# An antibody Fv against PTS galactitol transporter subunit IIB

A helical glutamine, just past a glycine–isoleucine–glycine loop, sits among all three heavy-chain CDRs at this site on PTS galactitol transporter subunit IIB (Terrabacteria group).

Target sequence: MKTIIVACGGGIATSATTATKINGRLDDMGLSGKAKAEAVDIKSLDMFMNTADLYVSVTPMARGQQEYPIPTVSGIPFLTGIGADQAMQQIVELLKLK

Starting Fv: VH: QVQLVQSGAEVKKPGASVKVSCKGSGYTFTSTEIHWVRQAPGQRLEWIGEIFPSTGKTKYNQKFKGRVTLTVDISASTAYMELSSLRSEDTAVYYCARFEFEHLWFQIFAIWGQGTLVTVSS VL: DVVMTQSPLSLPVTPGEPASISCRSSQSLDTDYGYINLNWYLQKPGQSPQLLIYGVPYLDSGVPDRFSGSGSGTDFTLKISRVEAEDVGVYYCMQMTQYPPTFGQGTKVEIK

Structure prediction before any mutation:
């Protein structure tokens, strides 16, 4: 089971919405048994870097220049709908779910 | 180098259809959305729609729904925009653009095709 | 649809002098996640649009620092601190916060 963590500088509600949309797409693709997205508090993000397999970031761009030890993908497309299919394919490929 | 190369200019009569091609090179064609935008003479840019080549999924501006069809030929790394029931107001330059995430967060069109002039005249 | 309104639509400038372009949206572009998908494009005569500024203030690679962007809510501004001859063309603001993506009418910058 691959772990996707989602964090947003704007608060946990936005992260939870993003995680829900990612999990819905995993279900639609038949991949819910292989990966799960979970919202985490941005202030606790570092605590999850050793155990998570991928980070979906909704954090402002200044923070986005920060290098993370796991693959990182933008969460914004899941909130706007624009680019969501492309972002989801990136997640599937980075986690090698197919 | 990443680029999008479009088919040449077309002249059409009202009521006809036009199909514009957009060939991508220098990148994995199936990894990015292709968006279509047009610009009538002296007018603003107007978003037509998008297609994700890997799945064939499309989304259209409601203004064009019913008249526009976006398709891809993955083996040729080429996207197509077909606009039917042409009117004189469809005279415009039609662009394809590659959707990108700049620094993972910003949604941009950084790579554009050279444009295809479609002229609709009686 | 979010309507983007630019002012002025025509901007004749003297080389070396500043220029300022306003872009106003019909609704707030502010977001819960702390940044705004408001971009600026330049279309030089006979060319495709080219990205200048993304995410309100960020310059695309290779764009000179005489360009700057600012704003929030419904009110955004592109500034050129000293206009050069190569800066002529039509400037567009564009939002990608929601479908459909929409552009302003364009501001034609030309040398007078």
């Amino acid at each position: 089971m691959k772990t996707i963590i989602v964090a947003c500088g704007g608060g946990i509600a936005t992260s939870a919405t993003t995680a829900t949309k990612i999990n819905g797409r995993l279900d639609d693709m038949g991949l819910s048994g292989k990966a799960k997205a979970e919202a985490v508090d941005i202030k606790s993000l570092d605590m999850f870097m050793n155990t998570a397999d991928l980070y979906v970031s909704v954090t402002p761009m200044a923070r986005g220049q920060q290098e993370y030890p796991i693959p990182t993908v933008s969460g914004i497309p899941f909130l706007t709908g624009i680019g969501a299919d492309q972002a989801m394919q990136q997640i599937v490929e980075l986690l090698k779910l197919k | 180098q990443v680029q999008l190369v479009q088919s040449g200019a077309e002249v059409k009569k009202p009521g006809a259809s036009v199909k514009v091609s957009c060939k991508g090179s220098g990148y994995t064609f199936t990894s990015t959305e292709i968006h279509w935008v047009r610009q009538a003479p002296g007018q603003r840019l107007e978003w037509i729609g998008e297609i994700f080549p890997s799945t064939g999924k499309t989304k259209y501006n409601q203004k064009f729904k019913g008249r526009v069809t976006l398709t891809v030929d993955i083996s040729a790394s080429t996207a197509y925009m077909e606009l039917s029931s042409l009117r004189s107001e469809d005279t415009a330059v039609y662009y394809c653009a590659r959707f990108e995430f700049e620094h993972l967060w910003f949604q941009i069109f950084a790579i554009w095709g050279q444009g295809t002039l479609v002229t609709v005249s009686s | 649809d979010v309507v983007m309104t630019q002012s002025p639509l025509s901007l004749p400038v003297t080389p070396g002098e500043p220029a300022s372009i306003s872009c106003r949206s019909s609704q707030s572009l502010d977001t819960d996640y702390g940044y705004i998908n408001l971009n600026w494009y330049l279309q030089k005569p006979g060319q495709s649009p080219q990205l200048l500024i993304y995410g309100v203030p960020y310059l695309d690679s290779g764009v000179p620092d005489r360009f700057s962007g600012s704003g929030s809510g419904t009110d955004f501004t592109l500034k050129i601190s000293r206009v050069e001859a190569e800066d002529v063309g039509v400037y567009y603001c564009m939002q990608m916060t929601q479908y459909p993506p929409t552009f302003g009418q364009g501001t034609k910058v030309e040398i007078k």

All structures and binding changes here are computed predictions, not measurements. Antibody residues carry H: (heavy) or L: (light), and target residues have no prefix. Numbering is sequential along each chain. Each variant is built on and compared with the template, the best design so far.

At the start, the heavy chain surrounds that glutamine, Gln86, and its neighbours Asp85 and Gln89, while CDR-H3 reaches across to Ser57. The light chain covers Val58, Ile76 and Leu79. Both chains meet at Ile82.

## The heavy-chain loops and the Ile82 junction

Computed against the starting Fv, H:F99L is positive for binding. The CDR-H3 phenylalanine lies against Ile82, Gly83 and Gln86. Leucine gives up that packing but hydrogen-bonds to Gln86 through its backbone, and H:Gln107 gains packing on Ile82. A smaller hydrophobe may let the loop settle better. This variant becomes the template.

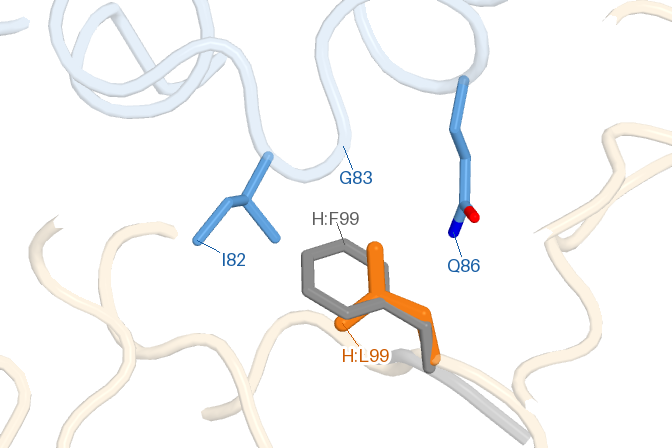
H:F99L beside Ile82, Gly83 and Gln86, with the old side chain gray, the new one orange and target residues blue. These views use one predicted model apiece and draw its polar contacts as dashes; the text follows the consensus of the predictions, so the two can differ.

If H:S54L is introduced, the predicted verdict for binding is no real change. In CDR-H2, serine's hydrogen bond to Gln89 gives way to leucine packing, and H:Thr30 loses its backbone bond to the same glutamine. The nonpolar gain perhaps offsets the polar losses. Serine stays.

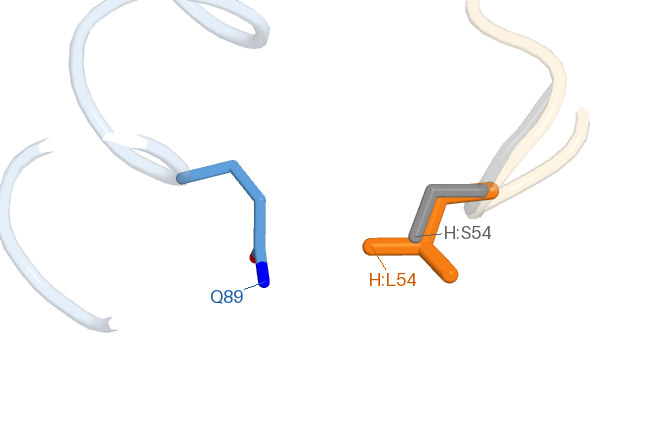
H:S54L beside target Gln89.

The H:H103P variant's modelled affinity is higher than the template's. The CDR-H3 histidine bonds to Gln65 through its backbone, whereas proline only grazes Met61, Ala62 and Arg63, and H:Leu104 leaves Val73. These contacts do not explain the gain, though proline may hold the loop in a useful shape. The mutation is carried forward.

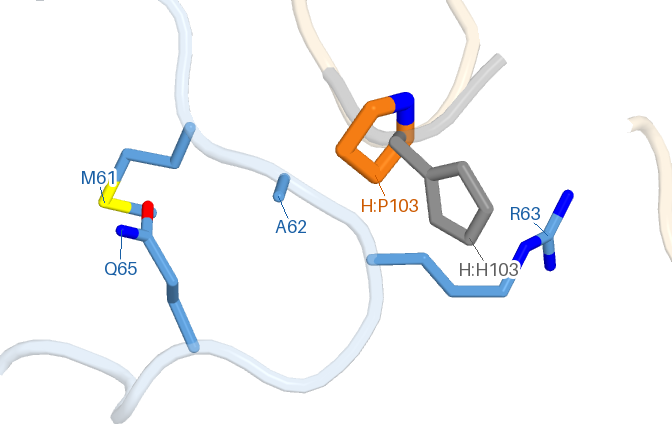
H:H103P with target Met61, Ala62, Arg63 and Gln65.

Computed against the template, L:M96Y is strongly negative for binding. Both side chains contact Ile82 from CDR-L3. With tyrosine, L:Tyr99 stops packing against Gly81, while H:Lys59 gains a bond to that glycine's backbone. A rigid, bulky ring probably fits this junction less well than flexible methionine, which is retained.

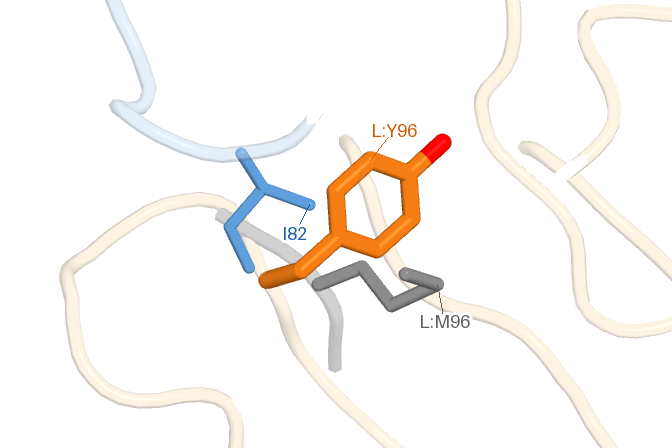
L:M96Y next to target Ile82.

With H:F52Q, the expected verdict for binding is a large impairment. The CDR-H2 phenylalanine spans Asp85, Gln86 and Gln89, but glutamine keeps only Asp85. Even polar helical side chains offer carbon surface, and a flat ring appears to cover it much better than an amide. Phenylalanine stays.

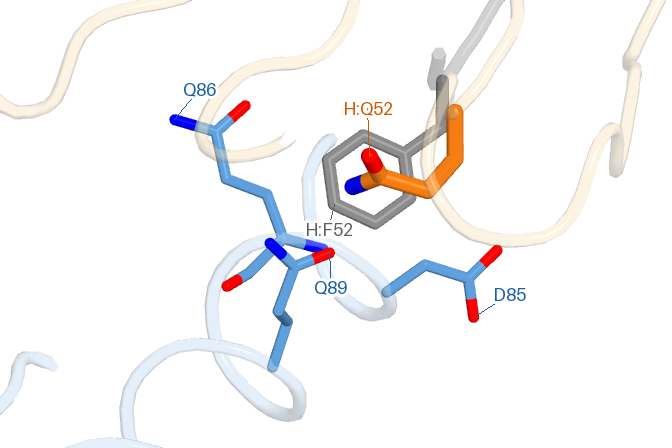
H:F52Q facing target Asp85, Gln86 and Gln89.

## The Gln86 helix

The double variant H:F101Y with L:Y54F has lower predicted affinity than the template. In CDR-H3, tyrosine keeps Gln86 and hydrogen-bonds to Gln90, but gives up Pro77, Gly83 and Ala87. The light-chain framework mutation removes a faint contact with Arg63, and H:Trp105 loses contacts with Pro60, Ile76 and the Ser57 backbone. Lost packing may be the cost, though neither mutation is isolated. Both are dropped.

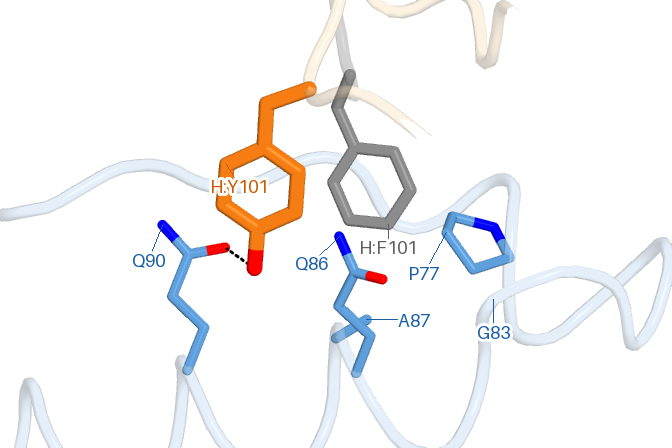
H:F101Y among target Pro77, Gly83, Gln86, Ala87 and Gln90.

H:E33H computes as flat for binding against the template. Histidine in CDR-H1 preserves the backbone bond to Gln86 and adds packing against Gly83, Asp85 and Gln86. It also removes a negative charge near Asp85, yet none of this yields a clear benefit. The template keeps glutamate.

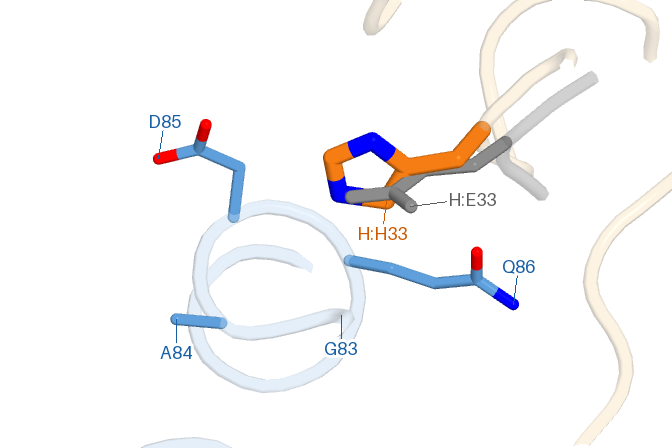
H:E33H alongside target Gly83, Ala84, Asp85 and Gln86.

If H:L99Q is introduced, binding is predicted to suffer. Glutamine merely brushes Ile82, Gly83 and Gln86, without leucine's backbone bond. H:Thr32 gains a bond to Gln86, but H:Glu33 loses its own, H:Phe101 leaves Gly83, and H:Trp105 releases the Ser57 backbone. Since leucine outranks both phenylalanine and glutamine, moderate size and nonpolar character seem to matter together. Leucine stays.

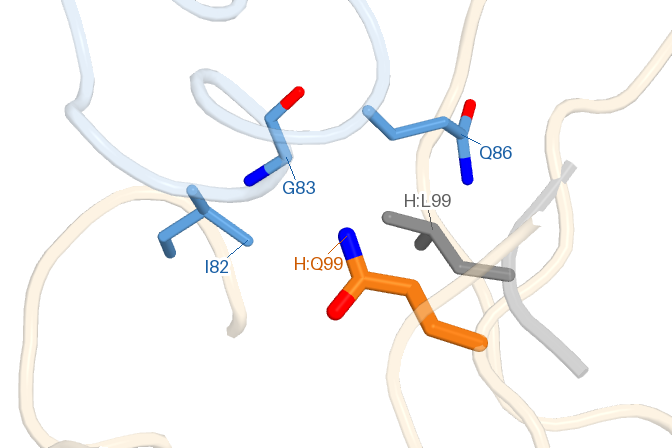
H:L99Q near target Ile82, Gly83 and Gln86.

## The Pro60 loop and its surroundings

Modelled affinity for H:P103W with L:T97N is lower than the template's. Tryptophan rests against Ala62 and Arg63, which proline only skims, while either CDR-L3 residue hardly reaches Thr80 and Ile82. H:Trp105 trades Ser74 for Val58, and H:Phe101 loses Gly83 and Ala87. Removing proline's constraint may unsettle CDR-H3, but the asparagine could also contribute. Neither is kept.

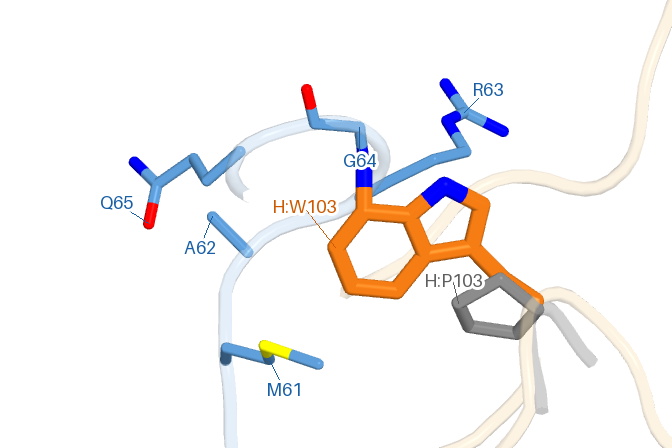
H:P103W along the target stretch from Met61 to Gln65.

Computed against the template, L:Y35F is negative for binding. Without its hydroxyl, this CDR-L1 ring keeps Pro60 and adds Ile76. The heavy chain gains contacts along Gly81 to Gly83, but H:Phe101 leaves Gly83 and Ala87, and H:Trp105 leaves Ser74. These mixed shifts give no clear reason for the decline. Tyrosine stays.

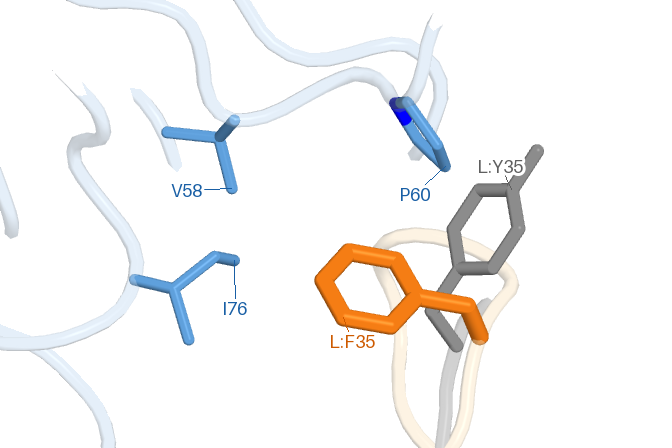
L:Y35F with target Val58, Pro60 and Ile76.

If H:W105I and H:Q107L are introduced together, expected binding is about unchanged. Tryptophan hydrogen-bonds to Ser57 and lies against Thr59, Pro60, Met61, Ser74 and Ile76, whereas isoleucine makes no lasting contact. H:Leu107 still packs against Ile82 but lacks glutamine's bond to its backbone. The contacts do not explain why so much loss is tolerated. The template is unchanged.

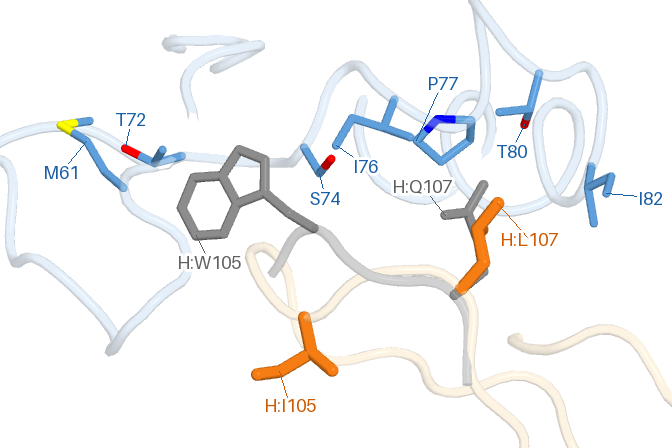
H:W105I and H:Q107L with target residues including Met61, Ser74, Ile76 and Ile82.

The H:E102N variant's predicted affinity is about the same as the template's. Neither CDR-H3 side chain engages the target consistently, which suggests that the charge matters little. H:Trp105 loses Pro60, Ile76 and its bond to the Ser57 backbone without evident cost. Glutamate stays.

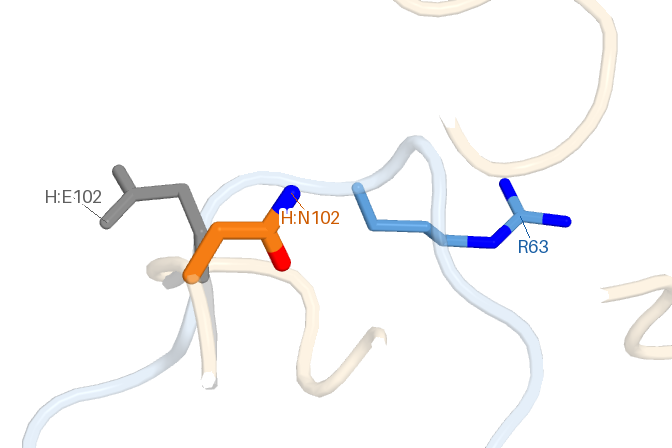
H:E102N shown with target Arg63.

## CDR-H3 and the flanking CDR1 loops

Computed against the template, H:F101P with H:F106Y is positive for binding. Proline gives up phenylalanine's packing and only skims Gln86 and Gln90. H:Tyr106 grazes Pro60 and Met61, where phenylalanine rests on Pro60. Meanwhile Gln86 gains packing from H:Leu99 and a hydrogen bond with the H:Glu100 backbone. The loop may fit more closely around Gln86, though neither mutation can take sole credit. Both enter the template.

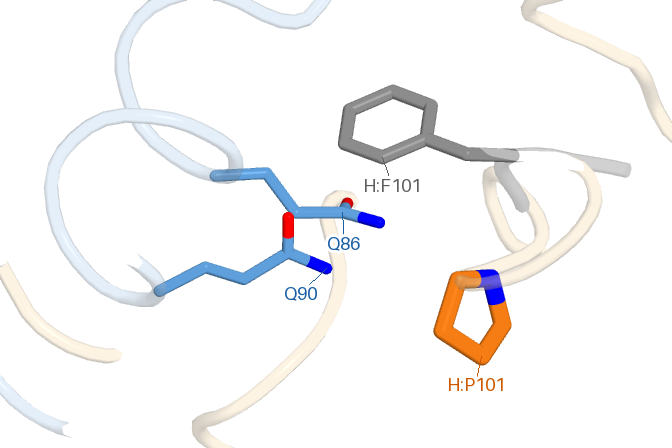
H:F101P near target Gln86 and Gln90, with the old binder laid onto the new pose.

With L:Y33F, the predicted verdict for binding is no appreciable change. Either CDR-L1 ring covers Thr14, Val58, Ile76 and Leu79, so the hydroxyl seems dispensable on this mostly nonpolar patch. L:Tyr54 gains a bond to the Arg63 backbone as L:Tyr99 loses its bond to Gly81. Tyrosine is retained.

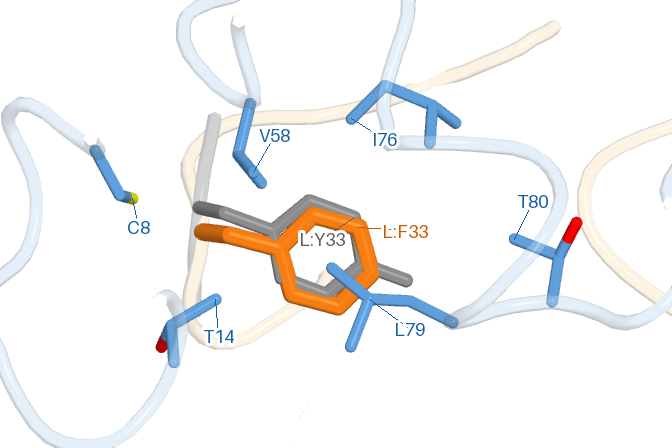
L:Y33F with target residues including Thr14, Val58, Ile76 and Leu79.

The variant pairing H:P101H with L:Q98V has lower modelled affinity than the template. Histidine, like proline, scarcely meets Gln86 and Gln90, and valine loses a faint CDR-L3 contact with Ile82. H:Glu33 and H:Leu104 gain contacts, but H:Leu99 stops packing against Gln86 and H:Trp105 leaves Ser57. This fits a shaping role for proline without isolating it. Both mutations are dropped.

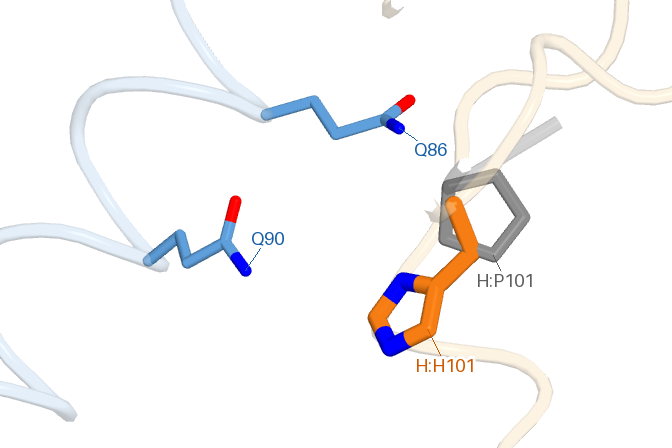
H:P101H beside target Gln86 and Gln90.

H:S31Y with H:W105Q computes as negative for binding against the template. In CDR-H1, serine lightly touches Gln86 and Gln89, while tyrosine reaches Glu93. H:Gln105 bonds to Arg63, replacing tryptophan's broad packing and its bonds to the Ser57 and Thr59 backbones. New CDR-H3 hydrogen bonds form with Gln90, Ser74 and Thr80, and L:Tyr35 leaves Thr80. Because the earlier variant containing H:W105I is tolerated, losing tryptophan is not a sufficient explanation. Neither mutation is kept.

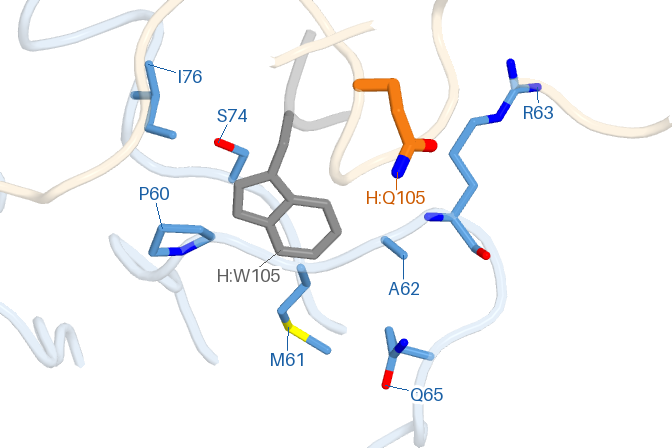
H:W105Q with target residues including Pro60, Met61, Arg63 and Ser74.

## The whole interface

The best design carries H:F99L, H:F101P, H:H103P and H:F106Y, all in CDR-H3. Its predicted binding is far better than the starting Fv's, and its interface is modelled with confidence.

Final Fv: VH: QVQLVQSGAEVKKPGASVKVSCKGSGYTFTSTEIHWVRQAPGQRLEWIGEIFPSTGKTKYNQKFKGRVTLTVDISASTAYMELSSLRSEDTAVYYCARLEPEPLWYQIFAIWGQGTLVTVSS VL: DVVMTQSPLSLPVTPGEPASISCRSSQSLDTDYGYINLNWYLQKPGQSPQLLIYGVPYLDSGVPDRFSGSGSGTDFTLKISRVEAEDVGVYYCMQMTQYPPTFGQGTKVEIK

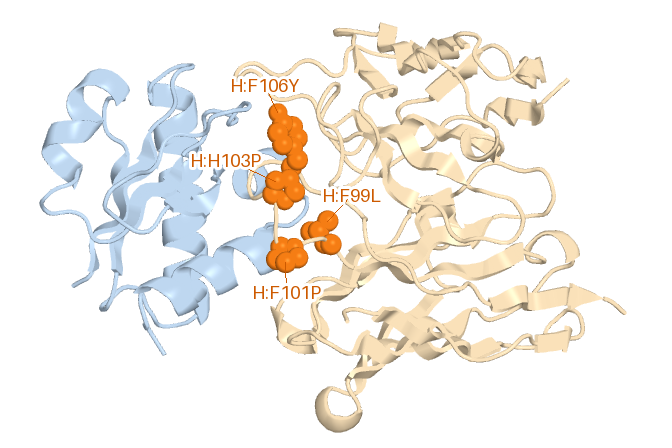
The final complex, with the target pale blue, the binder pale orange and side chains that differ from the start as orange spheres.

On the Gln86 helix, the predictions favor an aromatic ring at H:Phe52 and a medium-sized hydrophobe at H:Leu99, with the backbones of H:Glu33, H:Leu99 and H:Glu100 bonding to Gln86. In CDR-H3 they favor H:Pro103 and the pair H:Pro101 and H:Tyr106, probably for loop shape, since these residues hardly touch the target.

On the light chain, they favor flexible L:Met96 against Ile82 and tyrosine over phenylalanine at L:Tyr35, while either ring serves at L:Tyr33. H:Trp105 covers much of the Pro60 region, but is replaceable in at least one combination.

The clearest things to avoid are a bulky ring in place of L:Met96 and a polar amide in place of H:Phe52 or H:Leu99. Added packing alone, as with histidine replacing H:Glu33, does not reliably improve predicted binding.